Designing an antibody Fv against ribosomal protein L18

How can an antibody satisfy a surface where polar and greasy groups lie side by side? This site on 50S ribosomal protein L18 from Flavobacteriales mixes amides and carboxylates, which need hydrogen-bond partners when buried, with aliphatic and aromatic side chains.

Target sequence: MKGNNRNIRNMNIPRLSVFRSNKEIYVQIIDDINQITLISYSSIIEKKKNNKKMTKSEMSNIVGKKIAEKMLKLKIKKIFVDIKKYRYKGRIKILIEAIRKNGIKI

Starting Fv: VH: QVQLQQSGAELVKPGASVKLSCKASGYTFTLYNMYWVKQRPGQGLEWIGEILLRYDKINFNEKFKSKATLTVDKSSSTAYMQLSSLTSEDSAVYYCTRRGRNEYWGQGTLVTVSA VL: DIQMTQSPASLSVSVGETVTITCRASENIRFNLAWYQQKQGKSPQLLVYAASNLADGVPSRFSGSGSGTQYSLKINSLQSEDFGSYYCQHNGPGTYTFGGGTKLEIK

Predicted complex (target, then binder):
């Protein structure tokens, strides 16, 4: 794999991948060695389980909490965050901070 | 070269148990997932379950939770699947496979359950 | 649990024809879909992963497409070595489900 030195990462650490649309936020924890998704969660899944209305910020926080809980069940305590083209603010920041608050080292 | 060498064919009686092995070579065994697939004669593929070796986690197809037991011996780089309480429905070829960028399959082990 | 419905169950075609095999998931599987080929007497081989990416060494006459609940495998200009069985597989986190298979036979 060719990349610049800024982007070299430890493949033994799972990768958090985020997708965000105007309405939804979706997160995956990926094992790049095995090329599999270990766990995922999303605002769509949360809405199916919970009829309570939430702001997009509140939803991002809950998605972050839920994915962190799932990570801890797999004994995943550290991740690499792949922001892609997003900036570290808004719903992305809320999601990542919720993950960190719930016991995951970033 | 990555190789998955499975144990030889088994002829067993109903009600017995059998333990199948899958010996891995050519890669770092503990970094990759190993999963198992069943194929009855002339029929399709069924996923049985997997071991996420990096995470010491086993996931099962619900259908096989009470039928199959998945274990590994890390020192010999060998995965095992034990099938219990055998019936004619368990007569099949069983494959092990290693996940990753390149996917490798064992040659299959034929299990025949015969009264 | 996610169910995978694959069609057709069998297909009789001639060398040179174009074939499409479809797979329908019981819910949105978000491109977490693979296609496998199994020739008679052999282990399955991965053809396509993540719905549309060809595995190493797979000829370009194979292509995968689809999204949501509907996915397809297309074989352009069928070759004699392409006969055998084909399976889709949902490979989402923690669970894997194969489709029922499509047996591709020479006409």
């Amino acid at each position: 794999m060719k990349g610049n030195n800024r982007n070299i990462r430890n493949m033994n650490i799972p990768r958090l991948s985020v997708f965000r649309s105007n309405k939804e936020i979706y997160v995956q924890i990926i094992d790049d060695i095995n090329q599999i998704t270990l766990i995922s969660y999303s605002s769509i899944i949360e809405k199916k389980k919970n009829n309570k209305k939430m702001t997009k910020s509140e939803m991002s926080n809950i998605v972050g909490k839920k994915i962190a809980e799932k990570m801890l069940k797999l004994k995943i305590k550290k991740i690499f965050v792949d922001i892609k083209k997003y900036r570290y603010k808004g719903r992305i920041k809320i999601l990542i901070e919720a993950i960190r608050k719930n016991g995951i080292k970033i | 070269q990555v190789q998955l060498q499975q144990s030889g064919a088994e002829l067993v009686k109903p009600g017995a148990s059998v333990k199948l092995s899958c010996k891995a070579s050519g890669y770092t065994f503990t970094l990759y997932n190993m999963y198992w697939v069943k194929q009855r004669p002339g029929q399709g593929l069924e996923w049985i379950g997997e071991i996420l070796l990096r995470y010491d986690k086993i996931n099962f197809n619900e259908k096989f939770k009470s039928k199959a037991t998945l274990t590994v011996d890390k020192s010999s780089s060998t995965a095992y699947m034990q099938l219990s309480s055998l019936t004619s429905e368990d007569s099949a070829v069983y494959y092990c496979t290693r996940r990753g960028r390149n996917e490798y399959w064992g040659q299959g082990t034929l299990v025949t359950v015969s009264a | 649990d996610i169910q995978m419905t694959q069609s057709p169950a069998s297909l009789s075609v001639s060398v040179g024809e174009t074939v499409t095999i479809t797979c329908r998931a019981s819910e949105n599987i978000r491109f977490n879909l693979a296609w496998y080929q199994q020739k008679q007497g052999k282990s399955p081989q991965l053809l396509v992963y993540a719905a549309s990416n060809l595995a190493d060494g797979v000829p370009s006459r194979f292509s995968g497409s689809g999204s949501g609940t509907q996915y397809s495998l297309k074989i352009n200009s069928l070759q004699s070595e392409d006969f055998g069985s084909y399976y889709c597989q949902h490979n989402g986190p923690g669970t894997y489900t194969f489709g029922g298979g499509t047996k591709l036979e020479i006409k």

All structures and outcomes here are computed, so they are plausible estimates rather than measurements. Binder residues are marked VH or VL and numbered sequentially along each chain; unmarked residues belong to the target. At the start, VH meets the target's D31–Q35 segment and its surroundings, while VL rests against Y26, T37 and I39.

1. What does VH G100→S do in CDR-H3? Prediction: The mutant is less likely to bind than the starting design, by the model. The glycine's backbone hydrogen-bonds to the backbone of target N34. With serine the model finds no reliable pose, perhaps because this close approach leaves little room for a side chain. The starting design remains the current lead.

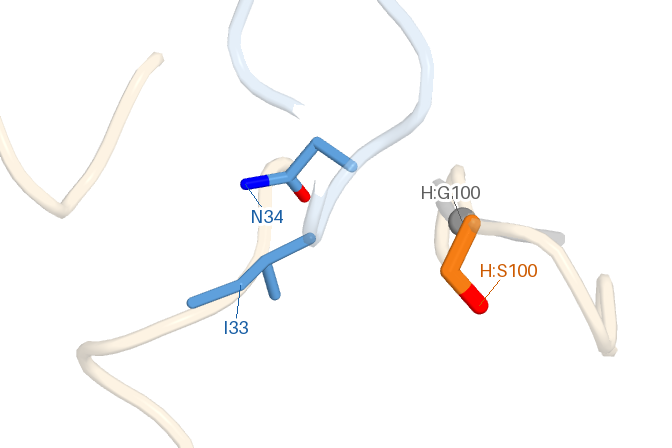
VH G100→S beside target I33 and N34, with the old residue in gray, the new in orange and the target in blue. Each close-up shows one of several predicted models, with close polar atoms joined by dashes; the text counts only contacts that most of the models share.

2. How does a ring fare there, in VH G100→Y? Prediction: The calculation strongly disfavors it. Again the backbone bond to N34 gives way to an uncertain pose. A larger penalty for a larger residue fits crowding, and glycine stays.

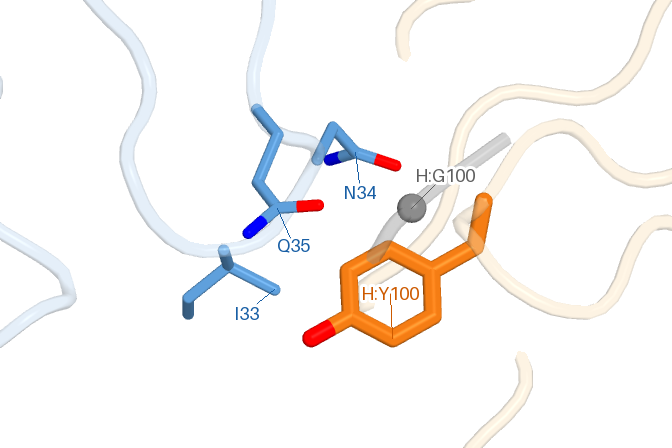
VH G100→Y with target I33, N34 and Q35.

3. What about the neighboring VH R99→K? Prediction: The mutant is about as likely to bind as the current lead, by the model. Arginine only grazes N34 and I36, and lysine grazes N34. The charge is preserved and little contact is at stake, which may explain the tie. Arginine is retained.

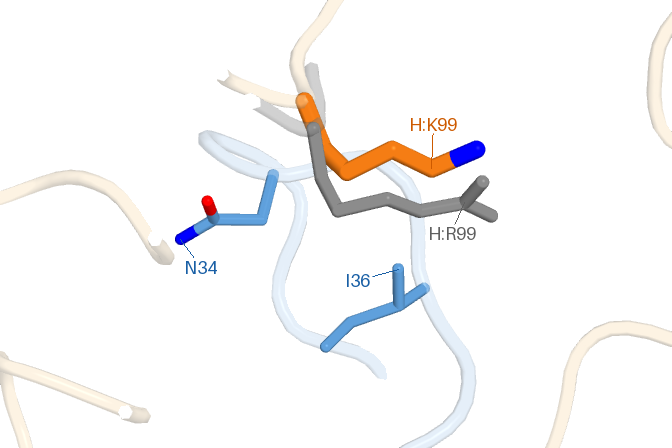
VH R99→K with target N34 and I36.

4. What follows from VH Y32→T in CDR-H1? Prediction: This change is disfavored by the calculation and is dropped. Tyrosine lies against I33, whereas the shorter threonine merely brushes N34. Next door, VH N33 loses both its backbone hydrogen bond and its packing with N34, suggesting that a large side chain helps position this part of the loop.

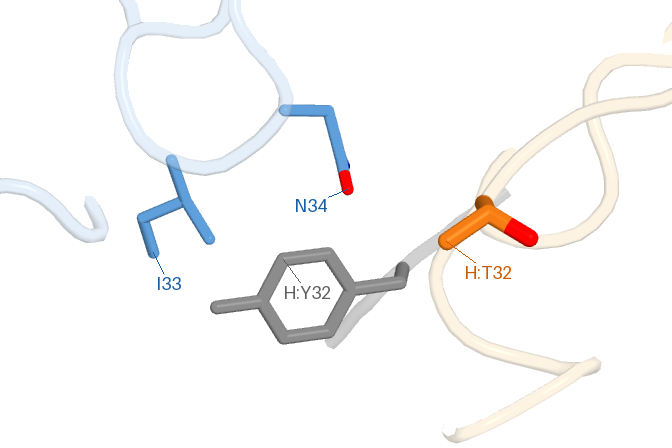
VH Y32→T with target I33 and N34.

5. Does an amide suit CDR-H3, as in VH G100→N? Prediction: Binding becomes less likely, by the model. The glycine's backbone contact with N34 is replaced by no dependable pose. As with serine and tyrosine, the cause may be crowding or a backbone shape that glycine adopts most easily. The current lead stands.

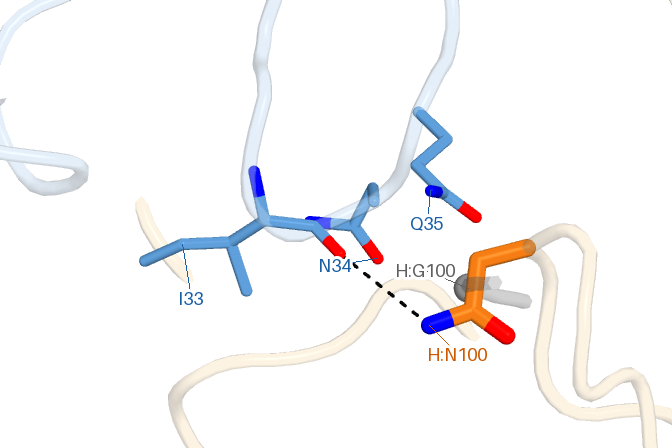
VH G100→N with target I33, N34 and Q35.

6. What is the effect of VL N91→R in CDR-L3? Prediction: The calculation favors this mutant, which becomes the current lead. Neither asparagine nor arginine holds a steady contact with the target in this comparison, so the contacts do not explain the gain.

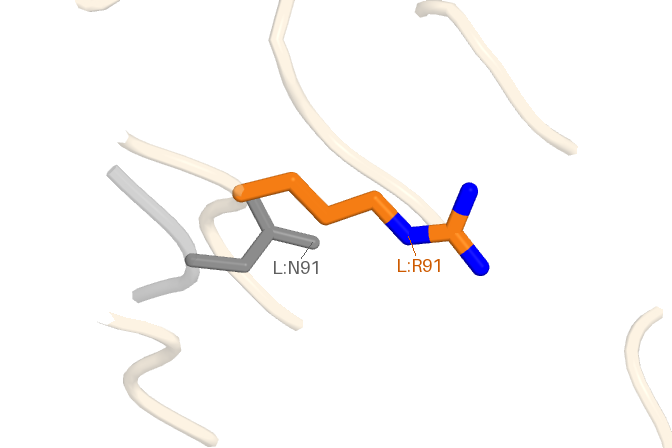
VL N91→R, with no target residue near enough to draw.

7. How does VH Y32→M compare with the current lead? Prediction: The calculation has no real preference, and tyrosine stays. Methionine keeps the packing against I33 and also reaches N34. A long, flexible hydrophobic chain can apparently stand in for the ring where threonine cannot.

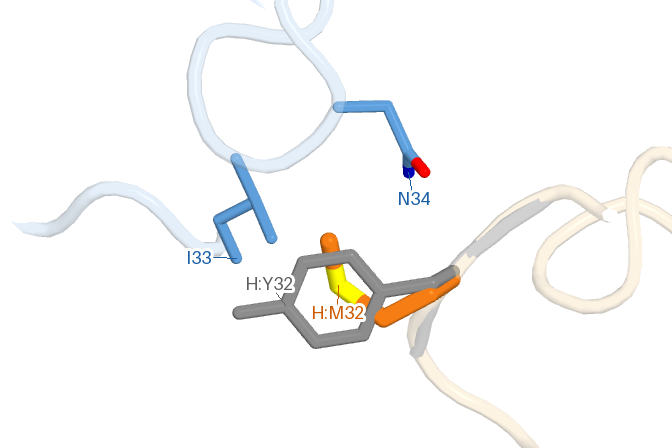
VH Y32→M with target I33 and N34.

8. And VH Y32→F? Prediction: By the model, binding is about equally likely, so the current lead is unchanged. Phenylalanine covers I33 as tyrosine does. The hydroxyl seems dispensable, and the mutants at this position together point to a need for nonpolar reach.

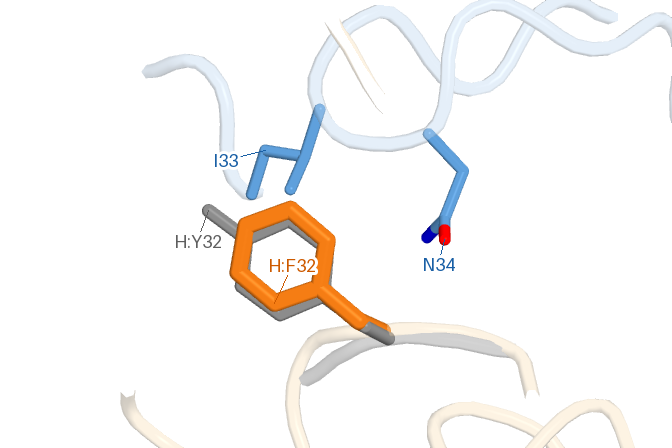
VH Y32→F with target I33 and N34.

9. What happens with VH Y55→P in CDR-H2? Prediction: The mutant is far less likely to bind, by the model, and is discarded. Tyrosine hydrogen-bonds to D31 while resting on L38 and I76, serving polar and nonpolar neighbors at once. Proline yields no trustworthy pose, plausibly because it lacks both hydroxyl and aromatic ring and also constrains the backbone.

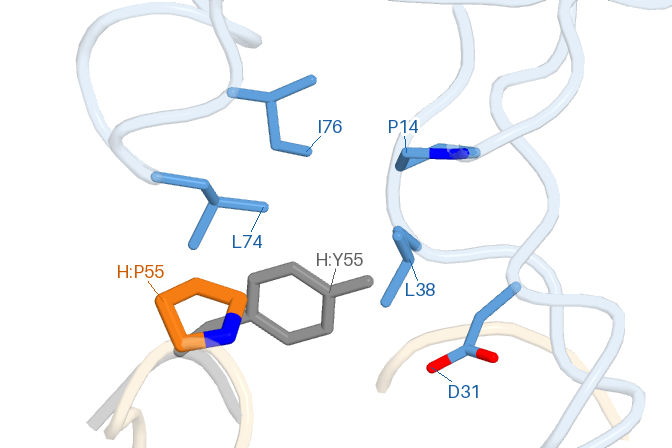
VH Y55→P, laid onto the earlier design's pose, with target P14, D31, L38, L74 and I76.

10. What happens with VL R30→Y in CDR-L1? Prediction: The calculation strongly favors it, making this the current lead. Arginine lies against Y26 alone, while tyrosine meets both F19 and Y26, and a ring probably suits this aromatic patch better than a charged chain. Elsewhere, packing appears between VL F31 and F19, VH R99 and N34, and VH R101 and Q35, so the benefit may extend across the interface.

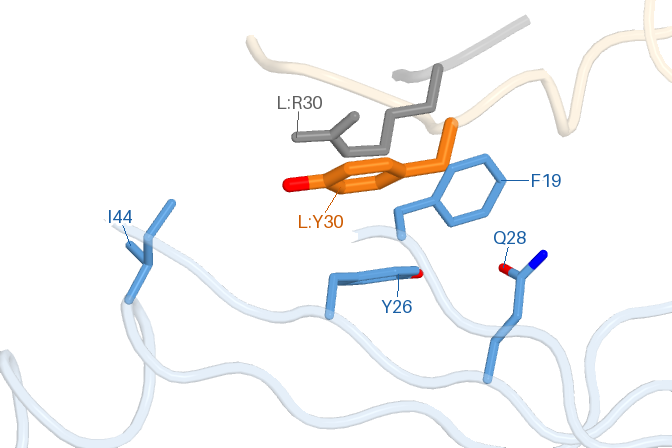
VL R30→Y with target F19, Y26, Q28 and I44.

11. How does the same loop take VL N32→Y? Prediction: Binding is much less likely, by the model, and asparagine stays. In the current lead it hydrogen-bonds to Q28 and T37. Tyrosine presses against both but bonds only to Q28. A hydrogen bond that VL R91 now makes to the Q35 backbone also disappears. The ring may be too bulky for this polar spot.

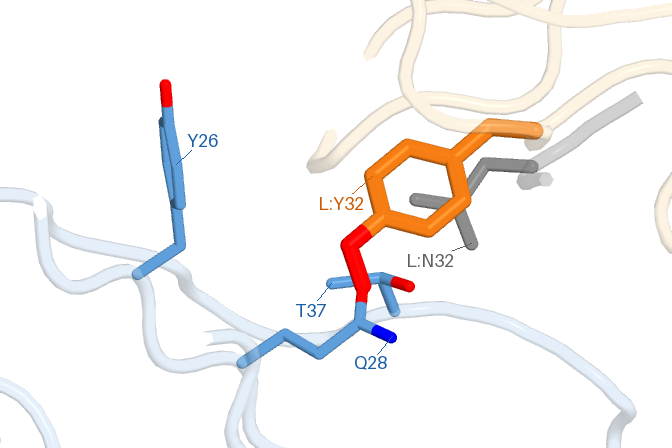
VL N32→Y with target Y26, Q28 and T37.

12. What comes of combining VH N33→Y, VL N32→L and the framework change VL Y49→W? Prediction: The set is strongly disfavored by the calculation, and none of it is kept. VH Y33 preserves the contacts with N34, adds a hydrogen bond to D31 and packs against D31, I36 and L38. VL W49 lies on Q35 as tyrosine does. However, VL L32 cannot make asparagine's bonds and only skims Y26, Q28 and T37, while VH R101 and VL R91 lose their contacts with Q35. The lost polar bonds may outweigh the added packing, though no single change can be blamed.

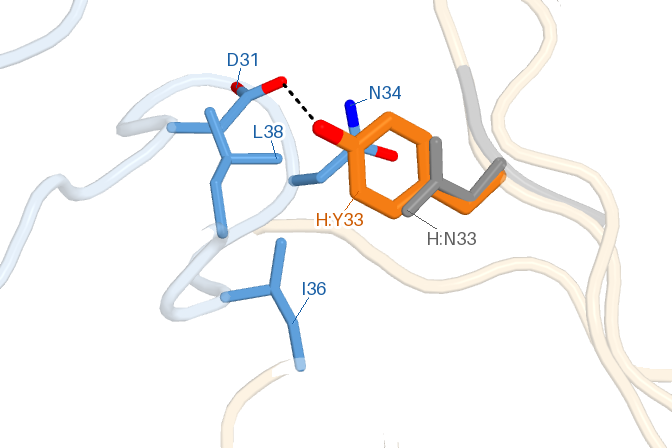
VH N33→Y with target D31, N34, I36 and L38.

13. What does VL Y49→F do on its own? Prediction: It is neither favored nor disfavored by the calculation. Either ring sits against Q35, so the hydroxyl appears to add little. The current lead keeps tyrosine.

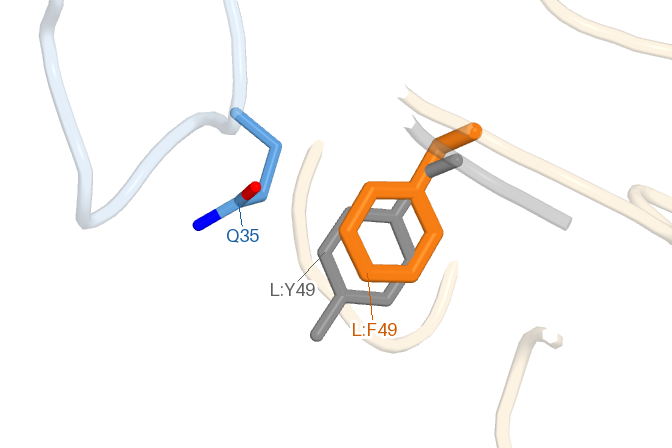
VL Y49→F with target Q35.

14. What comes of combining VH N33→A, VL F31→N and VL G92→L? Prediction: This mutant is more likely to bind, by the model, and becomes the current lead. VH A33 gives up packing on N34 but keeps the backbone hydrogen bond. In CDR-L1, VL N31 meets F19 as phenylalanine does, and in CDR-L3, VL L92 trades glycine's faint contact with T37 for one with Y26. VH Y55 gains packing against D31, and VH R99 gains a hydrogen bond to the Q35 backbone as VL R91 loses its own. A small resettling of the interface may be responsible, but the credit belongs to the set.

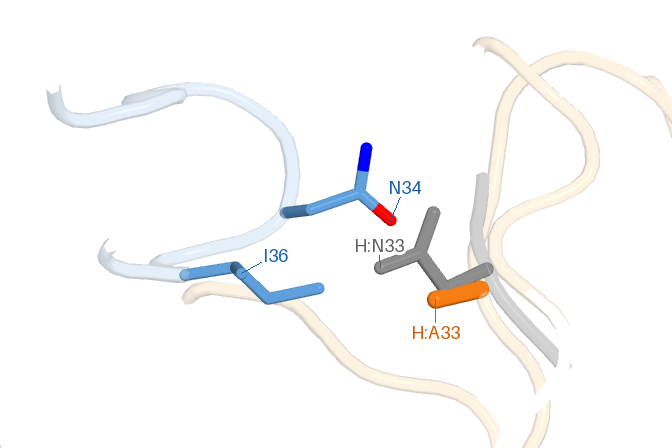
VH N33→A with target N34 and I36.

15. How do VH R99→F, VL Y30→F and VL Y49→W fare together? Prediction: The calculation disfavors them, and the current lead stands. VH F99 still lies against N34 and I36 but lacks arginine's bond to the Q35 backbone. VL F30 keeps Y26, yet both it and VL N31 lose F19. VL W49 stays on Q35, and a salt bridge appears between VL E27 and target K48. The losses at Q35 and F19 plausibly matter more, although the changes are not separated.

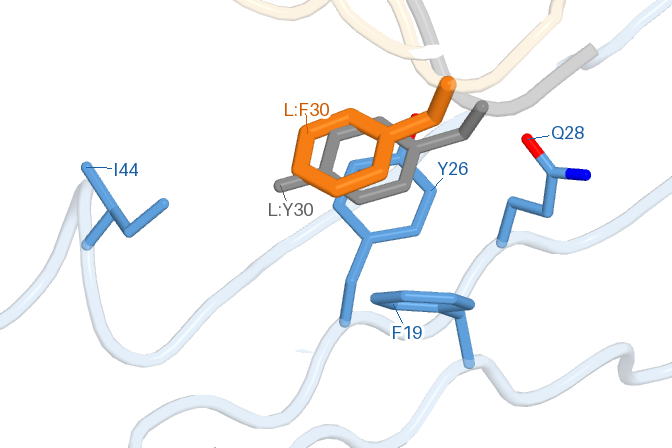
VL Y30→F with target F19, Y26, Q28 and I44.

The best design overall is mutant 14, carrying VH N33→A with VL R30→Y, VL F31→N, VL N91→R and VL G92→L. It is far more likely to bind than the starting design, by the model, and its interface is predicted with confidence.

Final Fv: VH: QVQLQQSGAELVKPGASVKLSCKASGYTFTLYAMYWVKQRPGQGLEWIGEILLRYDKINFNEKFKSKATLTVDKSSSTAYMQLSSLTSEDSAVYYCTRRGRNEYWGQGTLVTVSA VL: DIQMTQSPASLSVSVGETVTITCRASENIYNNLAWYQQKQGKSPQLLVYAASNLADGVPSRFSGSGSGTQYSLKINSLQSEDFGSYYCQHRLPGTYTFGGGTKLEIK

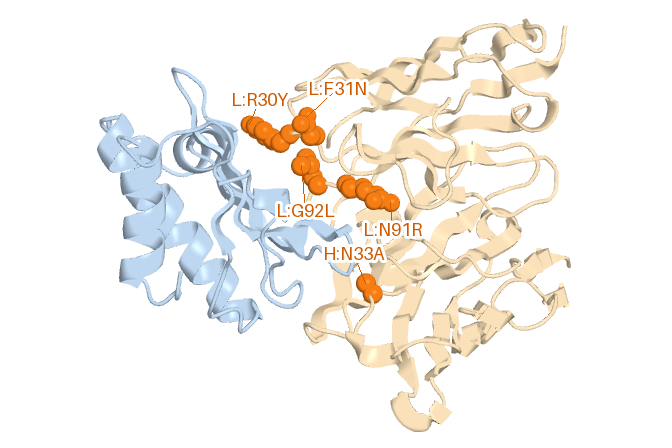
The whole final complex, with the target pale blue, the binder pale orange and side chains that differ from the start as orange spheres.

What, then, does this target want? Around N34, the predictions favor backbone hydrogen bonds from VH L31, VH A33 and VH G100, with tyrosine, phenylalanine or methionine at VH 32 to cover I33. At D31, the favored design offers a salt bridge from VH R54 and a hydrogen bond from VH Y55, whose ring also covers L38, L74 and I76. On the VL side, the predictions favor tyrosine at VL 30 against F19 and Y26, and a small amide at VL 32 for Q28 and T37. Tyrosine and phenylalanine serve about equally at VL 49, and arginine is preferred to asparagine at VL 91, for unclear reasons.

The predictions argue against adding a side chain at VH 100, shortening VH 32 to threonine, placing proline at VH 55 or putting a bulky residue at VL 32. Mutants that gain packing while giving up the hydrogen bond from VL 32 to T37 are strongly disfavored.